Q: What is the target, and where does the binder sit on it?

A: It is a carbohydrate-binding domain-containing protein from Sphingobacterium, possibly just one domain of it. The site combines an exposed strand with neighbouring loops, and the binder, a 68-residue minibinder, lays its second strand alongside that target strand. All structures and effects on binding here come from computation rather than measurement.

Q: The target sequence is: MNKLTILPILSNLSGKEDFYQLSALAENLEWNTLSYCNWSESYPYQPYVRFRIGYTEDAFLLQFDVEEEQMRGSYSEMNQNVWEDSCVEFFISFDEGKTYYNIEFNLIGTGLIGYGSADKSTRNRLSAEEIGSVRTFSMIERYGEKKHWSMIQLVPFAVLKLSNSDDLKGRKVHGNFYKCGDKLKNPHFLSWSKIDNPTPNFHLPQFFGELIFG

The starting binder, our first reference, is: MEDEPYLEVTVKTKDGRTFPLRLYLTEDNPDYTGKTKKKKIVIDLKKPEDKKLLKKYLRKFGIEVDDE

Folding the sequences together gives this model.
């Protein structure tokens, strides 16, 4: 079980920040690597993926950096099958894994968000309006054969029904971070906290790591 | 203030609301000067020609996109 501290970002956001301004606000956050290729016998391709996460008064500031052999971005409407594209994911639970949000965005900023337990029949999608209130900023770079993209997400606490920002310091929650791409040339399933399951499955809250608000 | 080329995509929900996507697209071409690459391009996904244009830009920057 991995642990990380979500450090506060003490700057007030105007709402007009661009990618570079937001990336600068995150500069003191530690990078974390998606180090687990949990199903490498069947899916050995492991792109390089790292993330850093902090919080403001009303949102997470989350940044992913990805270097992968192929970038795919076919879905451009919220709640489409973004996991088939170059996709990064953040799952978070505020009730010790009984329920959790799955926040998934492809590299161009198209996303889905679900909520419920690990039992698929309990899970529901958030509306496109709710997903669209997550502000995404994608930097997509091409250098020869290497492909690099970075995405910053401002995930409002309100989307996750988290209302107690003043009480967050010291609070422990649970989550994980993922990379996938089911229609990429080499599909893969990376996680920040290790998953011990015989087949690929990210919806296993018993394997969530600990996220501590600093 | 630095001006960077980017592509702004307007996403239309089924209830008619719109959300911008911000894409910063950087070429690895050694001849890239940045002088002509400052663009804010608005794509309206409810317009078929704009959806096609988005796919064209994504492919130009090495992003794979399903055929029409």
């Amino acid at each position: 079980m991995n642990k990380l501290t979500i450090l506060p970002i003490l700057s007030n956001l105007s709402g007009k920040e661009d990618f570079y301004q937001l990336s600068a606000l995150a500069e003191n956050l530690e990078w974390n690597t998606l180090s687990y290729c949990n199903w490498s016998e069947s899916y050995p391709y492991q792109p390089y993926v790292r993330f850093r996460i902090g919080y403001t008064e009303d949102a997470f500031l989350l940044q992913f950096d990805v270097e992968e052999e192929q970038m795919r971005g076919s879905y451009s409407e919220m709640n489409q099958n973004v996991w088939e594209d170059s996709c990064v994911e953040f799952f978070i639970s505020f009730d010790e894994g009984k329920t959790y949000y799955n926040i998934e965005f492809n590299l161009i900023g198209t996303g889905l968000i679900g909520y419920g337990s690990a039992d698929k029949s309990t899970r529901n999608r958030l509306s496109a309006e709710e997903i669209g209130s997550v502000r995404t900023f994608s930097m997509i770079e091409r250098y020869g054969e290497k492909k690099h993209w970075s995405m910053i997400q401002l995930v409002p606490f309100a989307v996750l029904k988290l209302s107690n920002s003043d009480d967050l310091k010291g609070r422990k929650v649970h989550g994980n971070f993922y990379k996938c791409g089911d229609k990429l040339k080499n599909p893969h399933f990376l996680s920040w906290s290790k998953i011990d399951n015989p087949t690929p499955n990210f919806h296993l809250p018993q394997f969530f790591g600990e996220l501590i608000f600093g | 203030m630095e001006d960077e080329p980017y592509l702004e995509v307007t996403v239309k929900t089924k209830d008619g609301r719109t959300f911008p996507l911000r894409l910063y697209l950087t070429e690895d071409n050694p001849d890239y000067t940045g002088k002509t690459k400052k663009k804010k391009i608005v794509i309206d996904l409810k317009k078929p020609e704009d959806k096609k244009l988005l796919k064209k830009y994504l492919r130009k920057f090495g992003i794979e996109v399903d055929d029409e």

Each step compares one binder mutation with the reference, the best design so far. What does leucine in place of Glu4 do?

A: It is expected to make little difference, so the reference stays. Glu4, in a loop, has no steady target contact, and leucine only grazes the target's Tyr143, probably burying too little to matter.

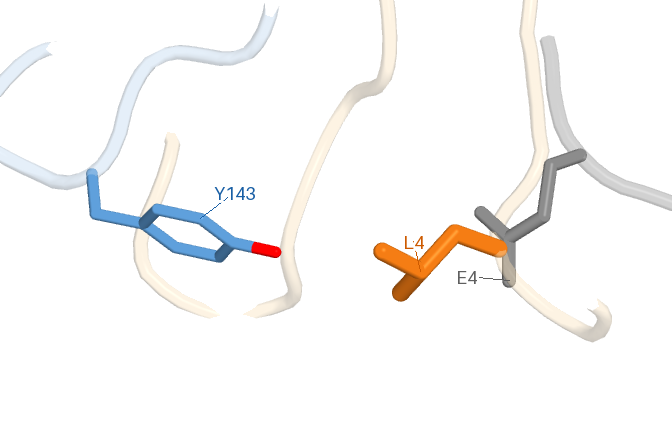
Leucine in place of Glu4 near Tyr143, with the old side chain gray, the new one orange and target residues blue. Throughout, dashed lines are the polar contacts of just the one model drawn; the description keeps to bonds found in a majority of the models.

Q: And tyrosine in place of Phe19, on the second strand?

A: The prediction is about level, and the reference is unchanged. Phenylalanine has no steady contact, while tyrosine hydrogen-bonds to the backbone of the target's Ser76 and rests against Met78. Losses elsewhere, including hydrogen bonds from the binder's Asp28 and Asp66, may cancel that gain.

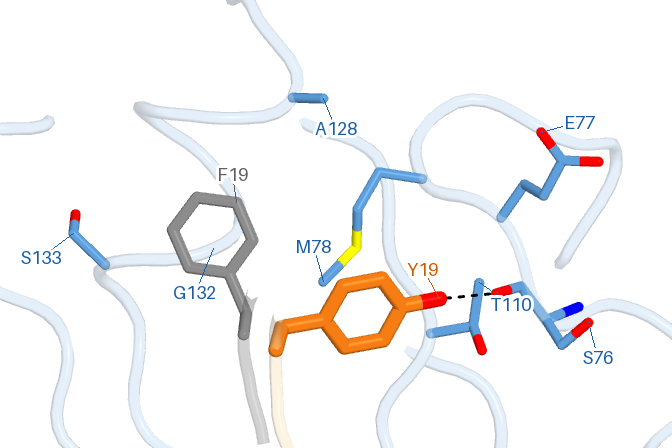
Tyrosine in place of Phe19, with target residues including Ser76 and Met78.

Q: What about serine in place of Arg17, on the same strand?

A: That is expected to help, and it becomes the reference. Arginine forms a salt bridge with the target's Glu129, whereas serine merely brushes Ala128. However, the binder's Phe19 now meets the target's Met78, and its Arg22 bonds to the backbone of the target's Thr136. A smaller residue may let the strand settle better, although some contacts elsewhere are lost.

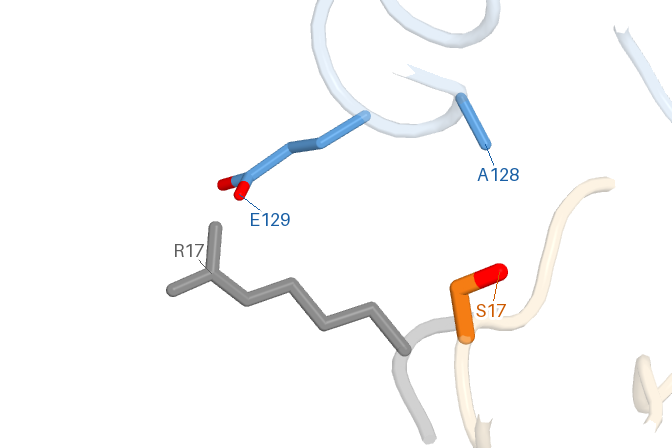
Serine in place of Arg17, beside the target's Ala128 and Glu129.

Q: How does phenylalanine in place of Leu58, in the helix, fare?

A: It is expected to hurt badly and is dropped. Both side chains lie against the target's Ile108, but the binder's Arg22 and Tyr24 lose contacts. The ring may be too bulky here, disturbing how the strand sits.

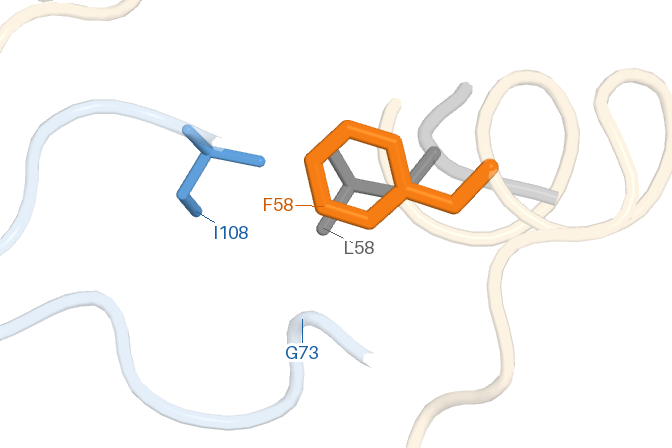
Phenylalanine in place of Leu58, with the target's Gly73 and Ile108.

Q: And glutamine in place of Arg22, on the second strand?

A: We expect it to hurt, so arginine stays. Glutamine keeps the backbone pairing with the target's Ser138 and the contact with Phe137, and it removes a positive charge near Arg135. But the hydrogen bond to the target's Thr136 backbone goes, along with some packing by the binder's Leu21 and Tyr24. Those losses seem to outweigh any relief from repulsion.

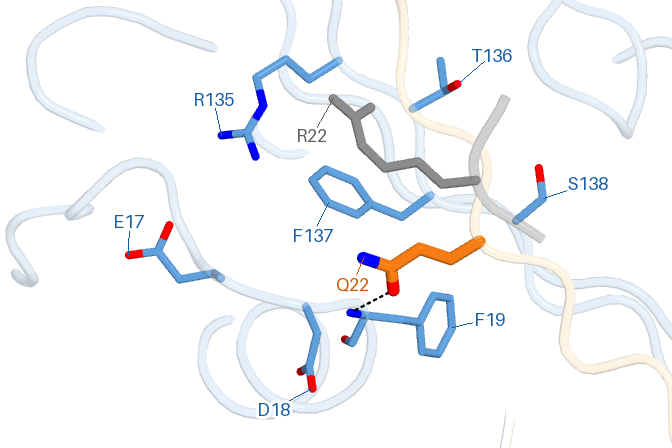
Glutamine in place of Arg22, with target residues including Arg135, Thr136, Phe137 and Ser138.

Q: What follows from lysine in place of Leu45, in a loop?

A: It is expected to hurt a great deal and is not kept. Leucine sits against the target's Glu77; lysine does too, and adds a hydrogen bond to Ser76. These contacts do not explain the decline. Perhaps leucine also supports the binder's own fold.

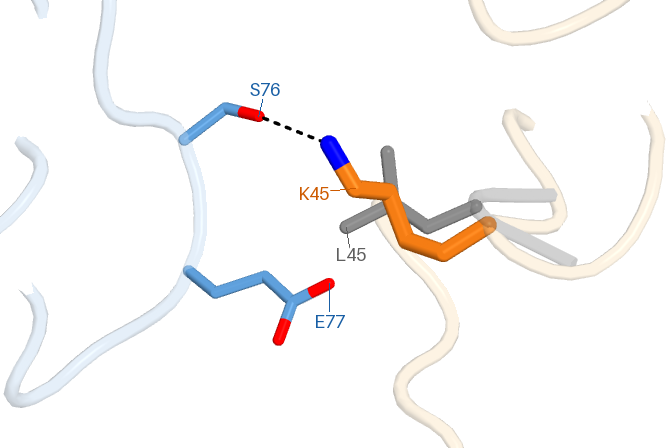
Lysine in place of Leu45, by the target's Ser76 and Glu77.

Q: What about isoleucine in place of Pro20, on the second strand?

A: This one is expected to help and joins Ser17 in the reference. Proline has no steady target contact, and isoleucine hardly reaches the target's Thr136, so the benefit probably lies in the backbone. Proline lacks the amide hydrogen used in strand pairing, while isoleucine has one and favors an extended shape.

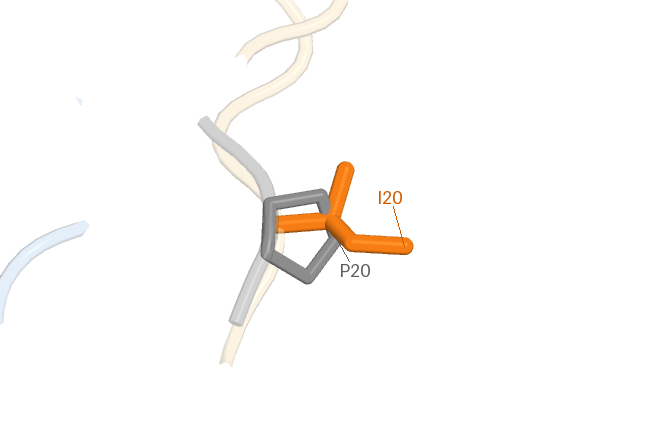
Isoleucine in place of Pro20, with no target residue close enough to draw.

Q: And aspartate in place of Glu64, in the tail?

A: No real change is expected, so glutamate stays. Both hydrogen-bond to the target's Gln70, touch Arg72 and pair through the backbone with Met71 and Gly73. Shortening the side chain gives up only some packing against Gln70.

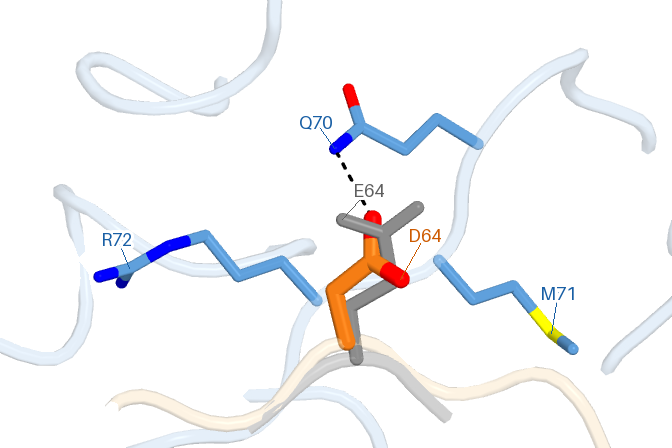
Aspartate in place of Glu64, with the target's Gln70, Met71 and Arg72.

Q: How about phenylalanine in place of Leu21, on the second strand?

A: The mutation is expected to hurt and is set aside. Leucine touches the target's Ile108, and the ring reaches Ile140 as well. But the binder shifts, and its Arg22 and Tyr24 lose their backbone pairing with the target's Ser138 and Ile140. The rigid ring apparently fits only by displacing the strand.

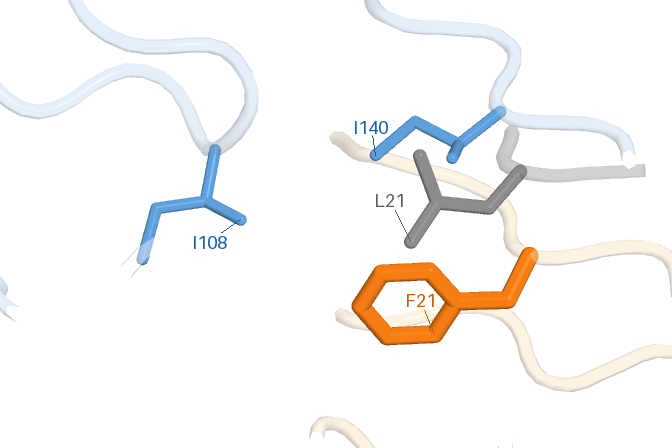
Phenylalanine in place of Leu21, with the target's Ile108 and Ile140.

Q: And methionine in place of Leu21?

A: Methionine is expected to help, and the reference takes it on. Like leucine, it lies against the target's Ile108. New hydrogen bonds appear elsewhere, from the binder's Lys14, Ser17 and Asp28 to the target's Glu77, Ala128 and Arg142, respectively. A flexible, unbranched hydrophobic chain may fill the space while letting both ends of the strand settle.

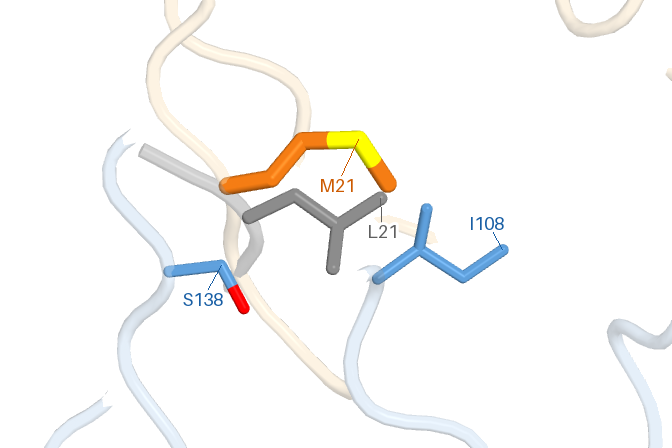
Methionine in place of Leu21, with the target's Ile108 and Ser138.

Q: What does proline in place of Lys14, in a loop, do?

A: It is expected to hurt, so lysine remains. Lys14 rests against the target's Glu77 and bonds to it through its backbone. Proline cannot donate such a bond and has no steady contact. The binder's Lys51 picks up a salt bridge with Glu77, apparently too little compensation, since its Ser17 and Asp28 also lose hydrogen bonds.

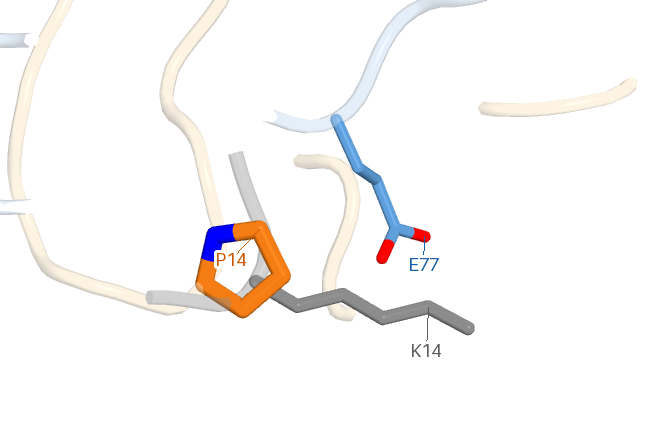
Proline in place of Lys14, near the target's Glu77.

Q: And glutamate in place of Leu23, on the second strand?

A: It is expected neither to help nor to hurt much, and the reference holds. Leucine's hydrophobic contact with the target's Ile140 gives way to a salt bridge with Arg142. The binder shifts, gaining contacts with the target's Tyr143 and losing some with Glu77 and Met139, in what looks like an even trade.

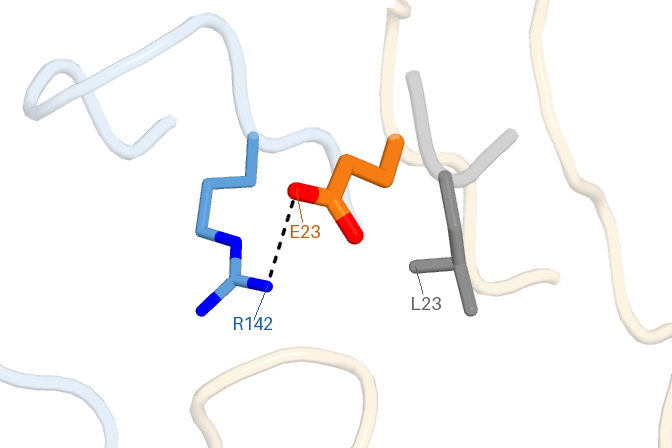
Glutamate in place of Leu23, with the target's Arg142.

Q: What about proline in place of Ile20, restoring the starting residue?

A: Expect it to hurt severely; isoleucine stays. In the current reference, Ile20 pairs through its backbone with the target's Ser138. Proline loses that bond and only skims Thr136, which supports the idea that this position needs a regular strand backbone.

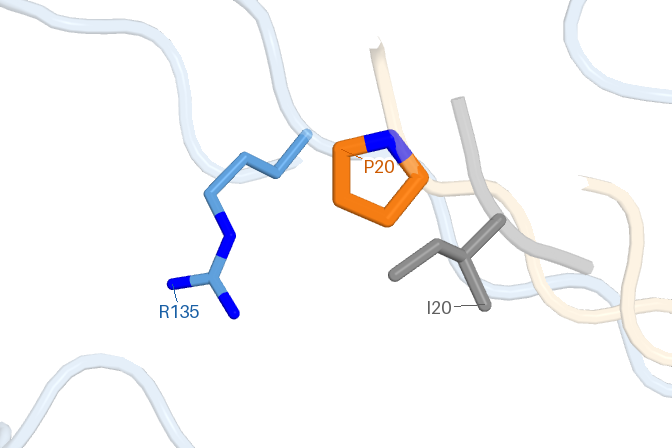
Proline in place of Ile20, with the target's Arg135.

Q: And asparagine in place of Ile20?

A: Asparagine is expected to hurt, though less than proline, and is dropped. It keeps the backbone bond with the target's Ser138, yet the binder's Met1 and Asp28 lose contacts. An amide hydrogen alone seems insufficient, and isoleucine's stronger preference for strands may be the difference.

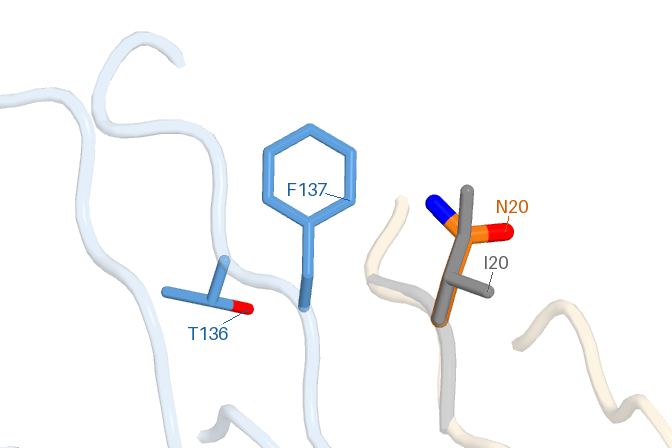
Asparagine in place of Ile20, with the target's Thr136 and Phe137.

Q: How does glutamine in place of Tyr24, on the same strand, turn out?

A: It is expected to hurt greatly, so tyrosine is retained. Tyrosine lies across the target's Met139 and Glu141, hydrogen-bonds to the target's Tyr20 and pairs through its backbone with Ile140. Glutamine instead pairs with Arg142 and touches Tyr143 as the binder moves. The ring probably helps hold the two strands in register.

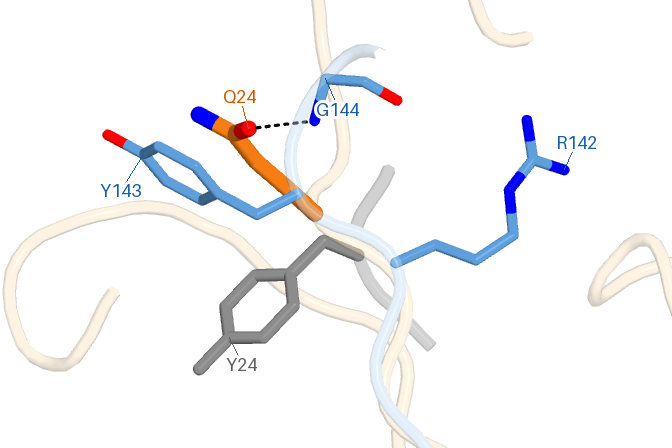
Glutamine in place of Tyr24, with the target's Arg142, Tyr143 and Gly144.

Q: What about arginine in place of Met21?

A: That is expected to hurt sharply and is discarded. Methionine's contact with the target's Ile108 is lost. Arginine reaches Met78 and Gly109 and hydrogen-bonds to Thr110 and the Ser76 backbone, while the binder shifts. A charged group probably suits the hydrophobic spot poorly, and the new bonds do not make up for it.

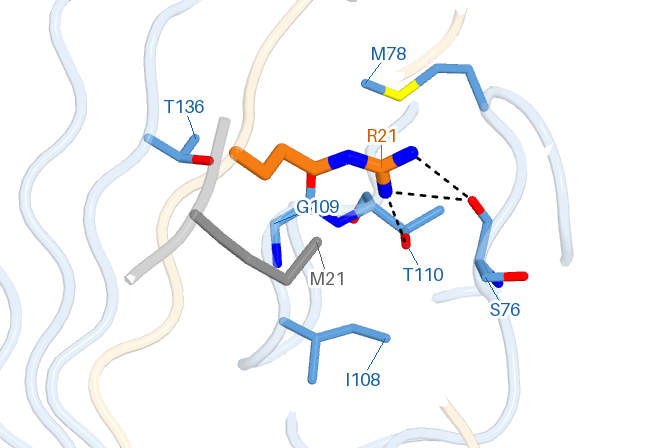
Arginine in place of Met21, with target residues including Ser76, Met78, Ile108 and Thr110.

Q: And glutamate in place of Asp3, in the opening loop?

A: It is expected to hurt, leaving the reference as it is. Neither residue has a steady target contact. The binder's Met1 loses touch with the target's Met139, and its Asp28 loses a bond to Arg142, but why so mild a mutation does this is unclear.

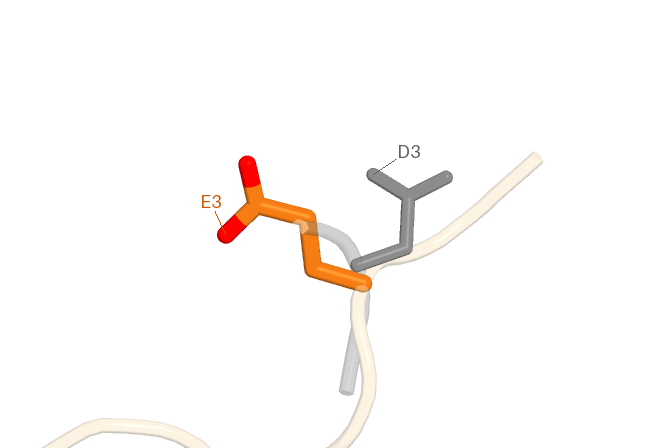
Glutamate in place of Asp3, with no target residue close enough to draw.

Q: What does alanine in place of Leu58 do?

A: Alanine is expected to hurt and is not adopted. It loses leucine's contact with the target's Ile108, and the binder shifts. Since phenylalanine also fares worse, this position seems to need a hydrophobic side chain of intermediate size.

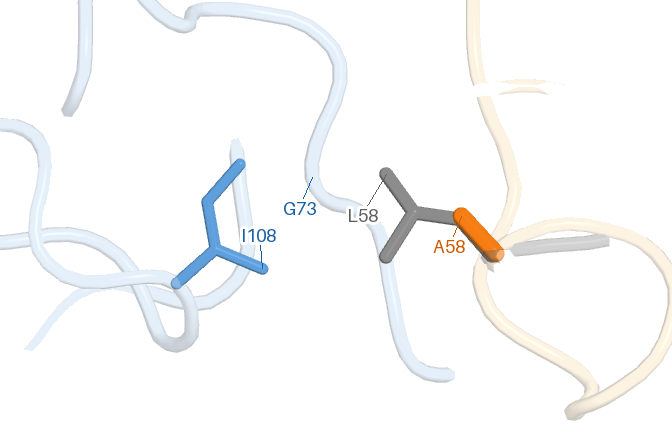
Alanine in place of Leu58, with the target's Gly73 and Ile108.

Q: Which design comes out best overall?

A: The one with serine in place of Arg17, isoleucine in place of Pro20 and methionine in place of Leu21. It is predicted to be far better than the start, with a confidently modelled interface. Its sequence is: MEDEPYLEVTVKTKDGSTFIMRLYLTEDNPDYTGKTKKKKIVIDLKKPEDKKLLKKYLRKFGIEVDDE

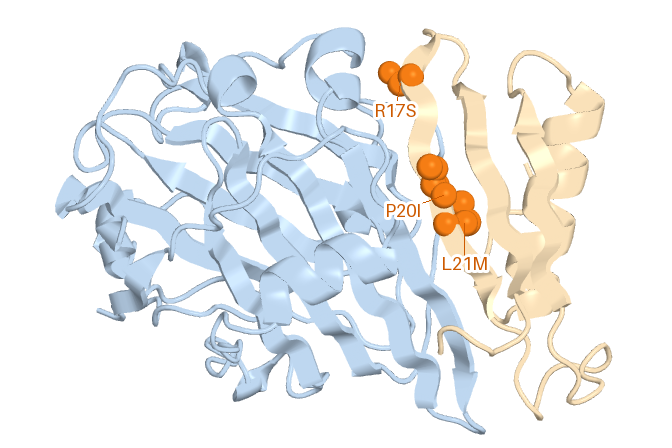
The final complex, with the target pale blue, the binder pale orange and the side chains that differ from the start as orange spheres.

Q: So what does this target want from a binder?

A: The predictions favor a regular strand whose positions 20, 22 and 24 pair with the backbone of the target's Ser138 and Ile140. On the binder, they favor small serine at 17, strand-forming isoleucine at 20, arginine at 22 and tyrosine at 24 to cover the target's Met139 and Glu141. The target's Ile108 is best met by flexible methionine at binder position 21 and medium-sized leucine at 58.

Around that centre, the models favor keeping the binder's Lys14, Leu45 and, for unclear reasons, Asp3. The binder's tail also grips the target from Gln70 to Ser74, through hydrophobic Ile63 and acidic Glu64 and Asp66, though of these only position 64 is varied, and it accepts aspartate.

The predictions argue against proline at binder positions 14 or 20, phenylalanine at 21 or 58, alanine at 58, and a positive charge at 21 or 45. An added hydrogen bond or salt bridge is no guarantee of better predicted binding, especially when it comes at the cost of the strand pairing.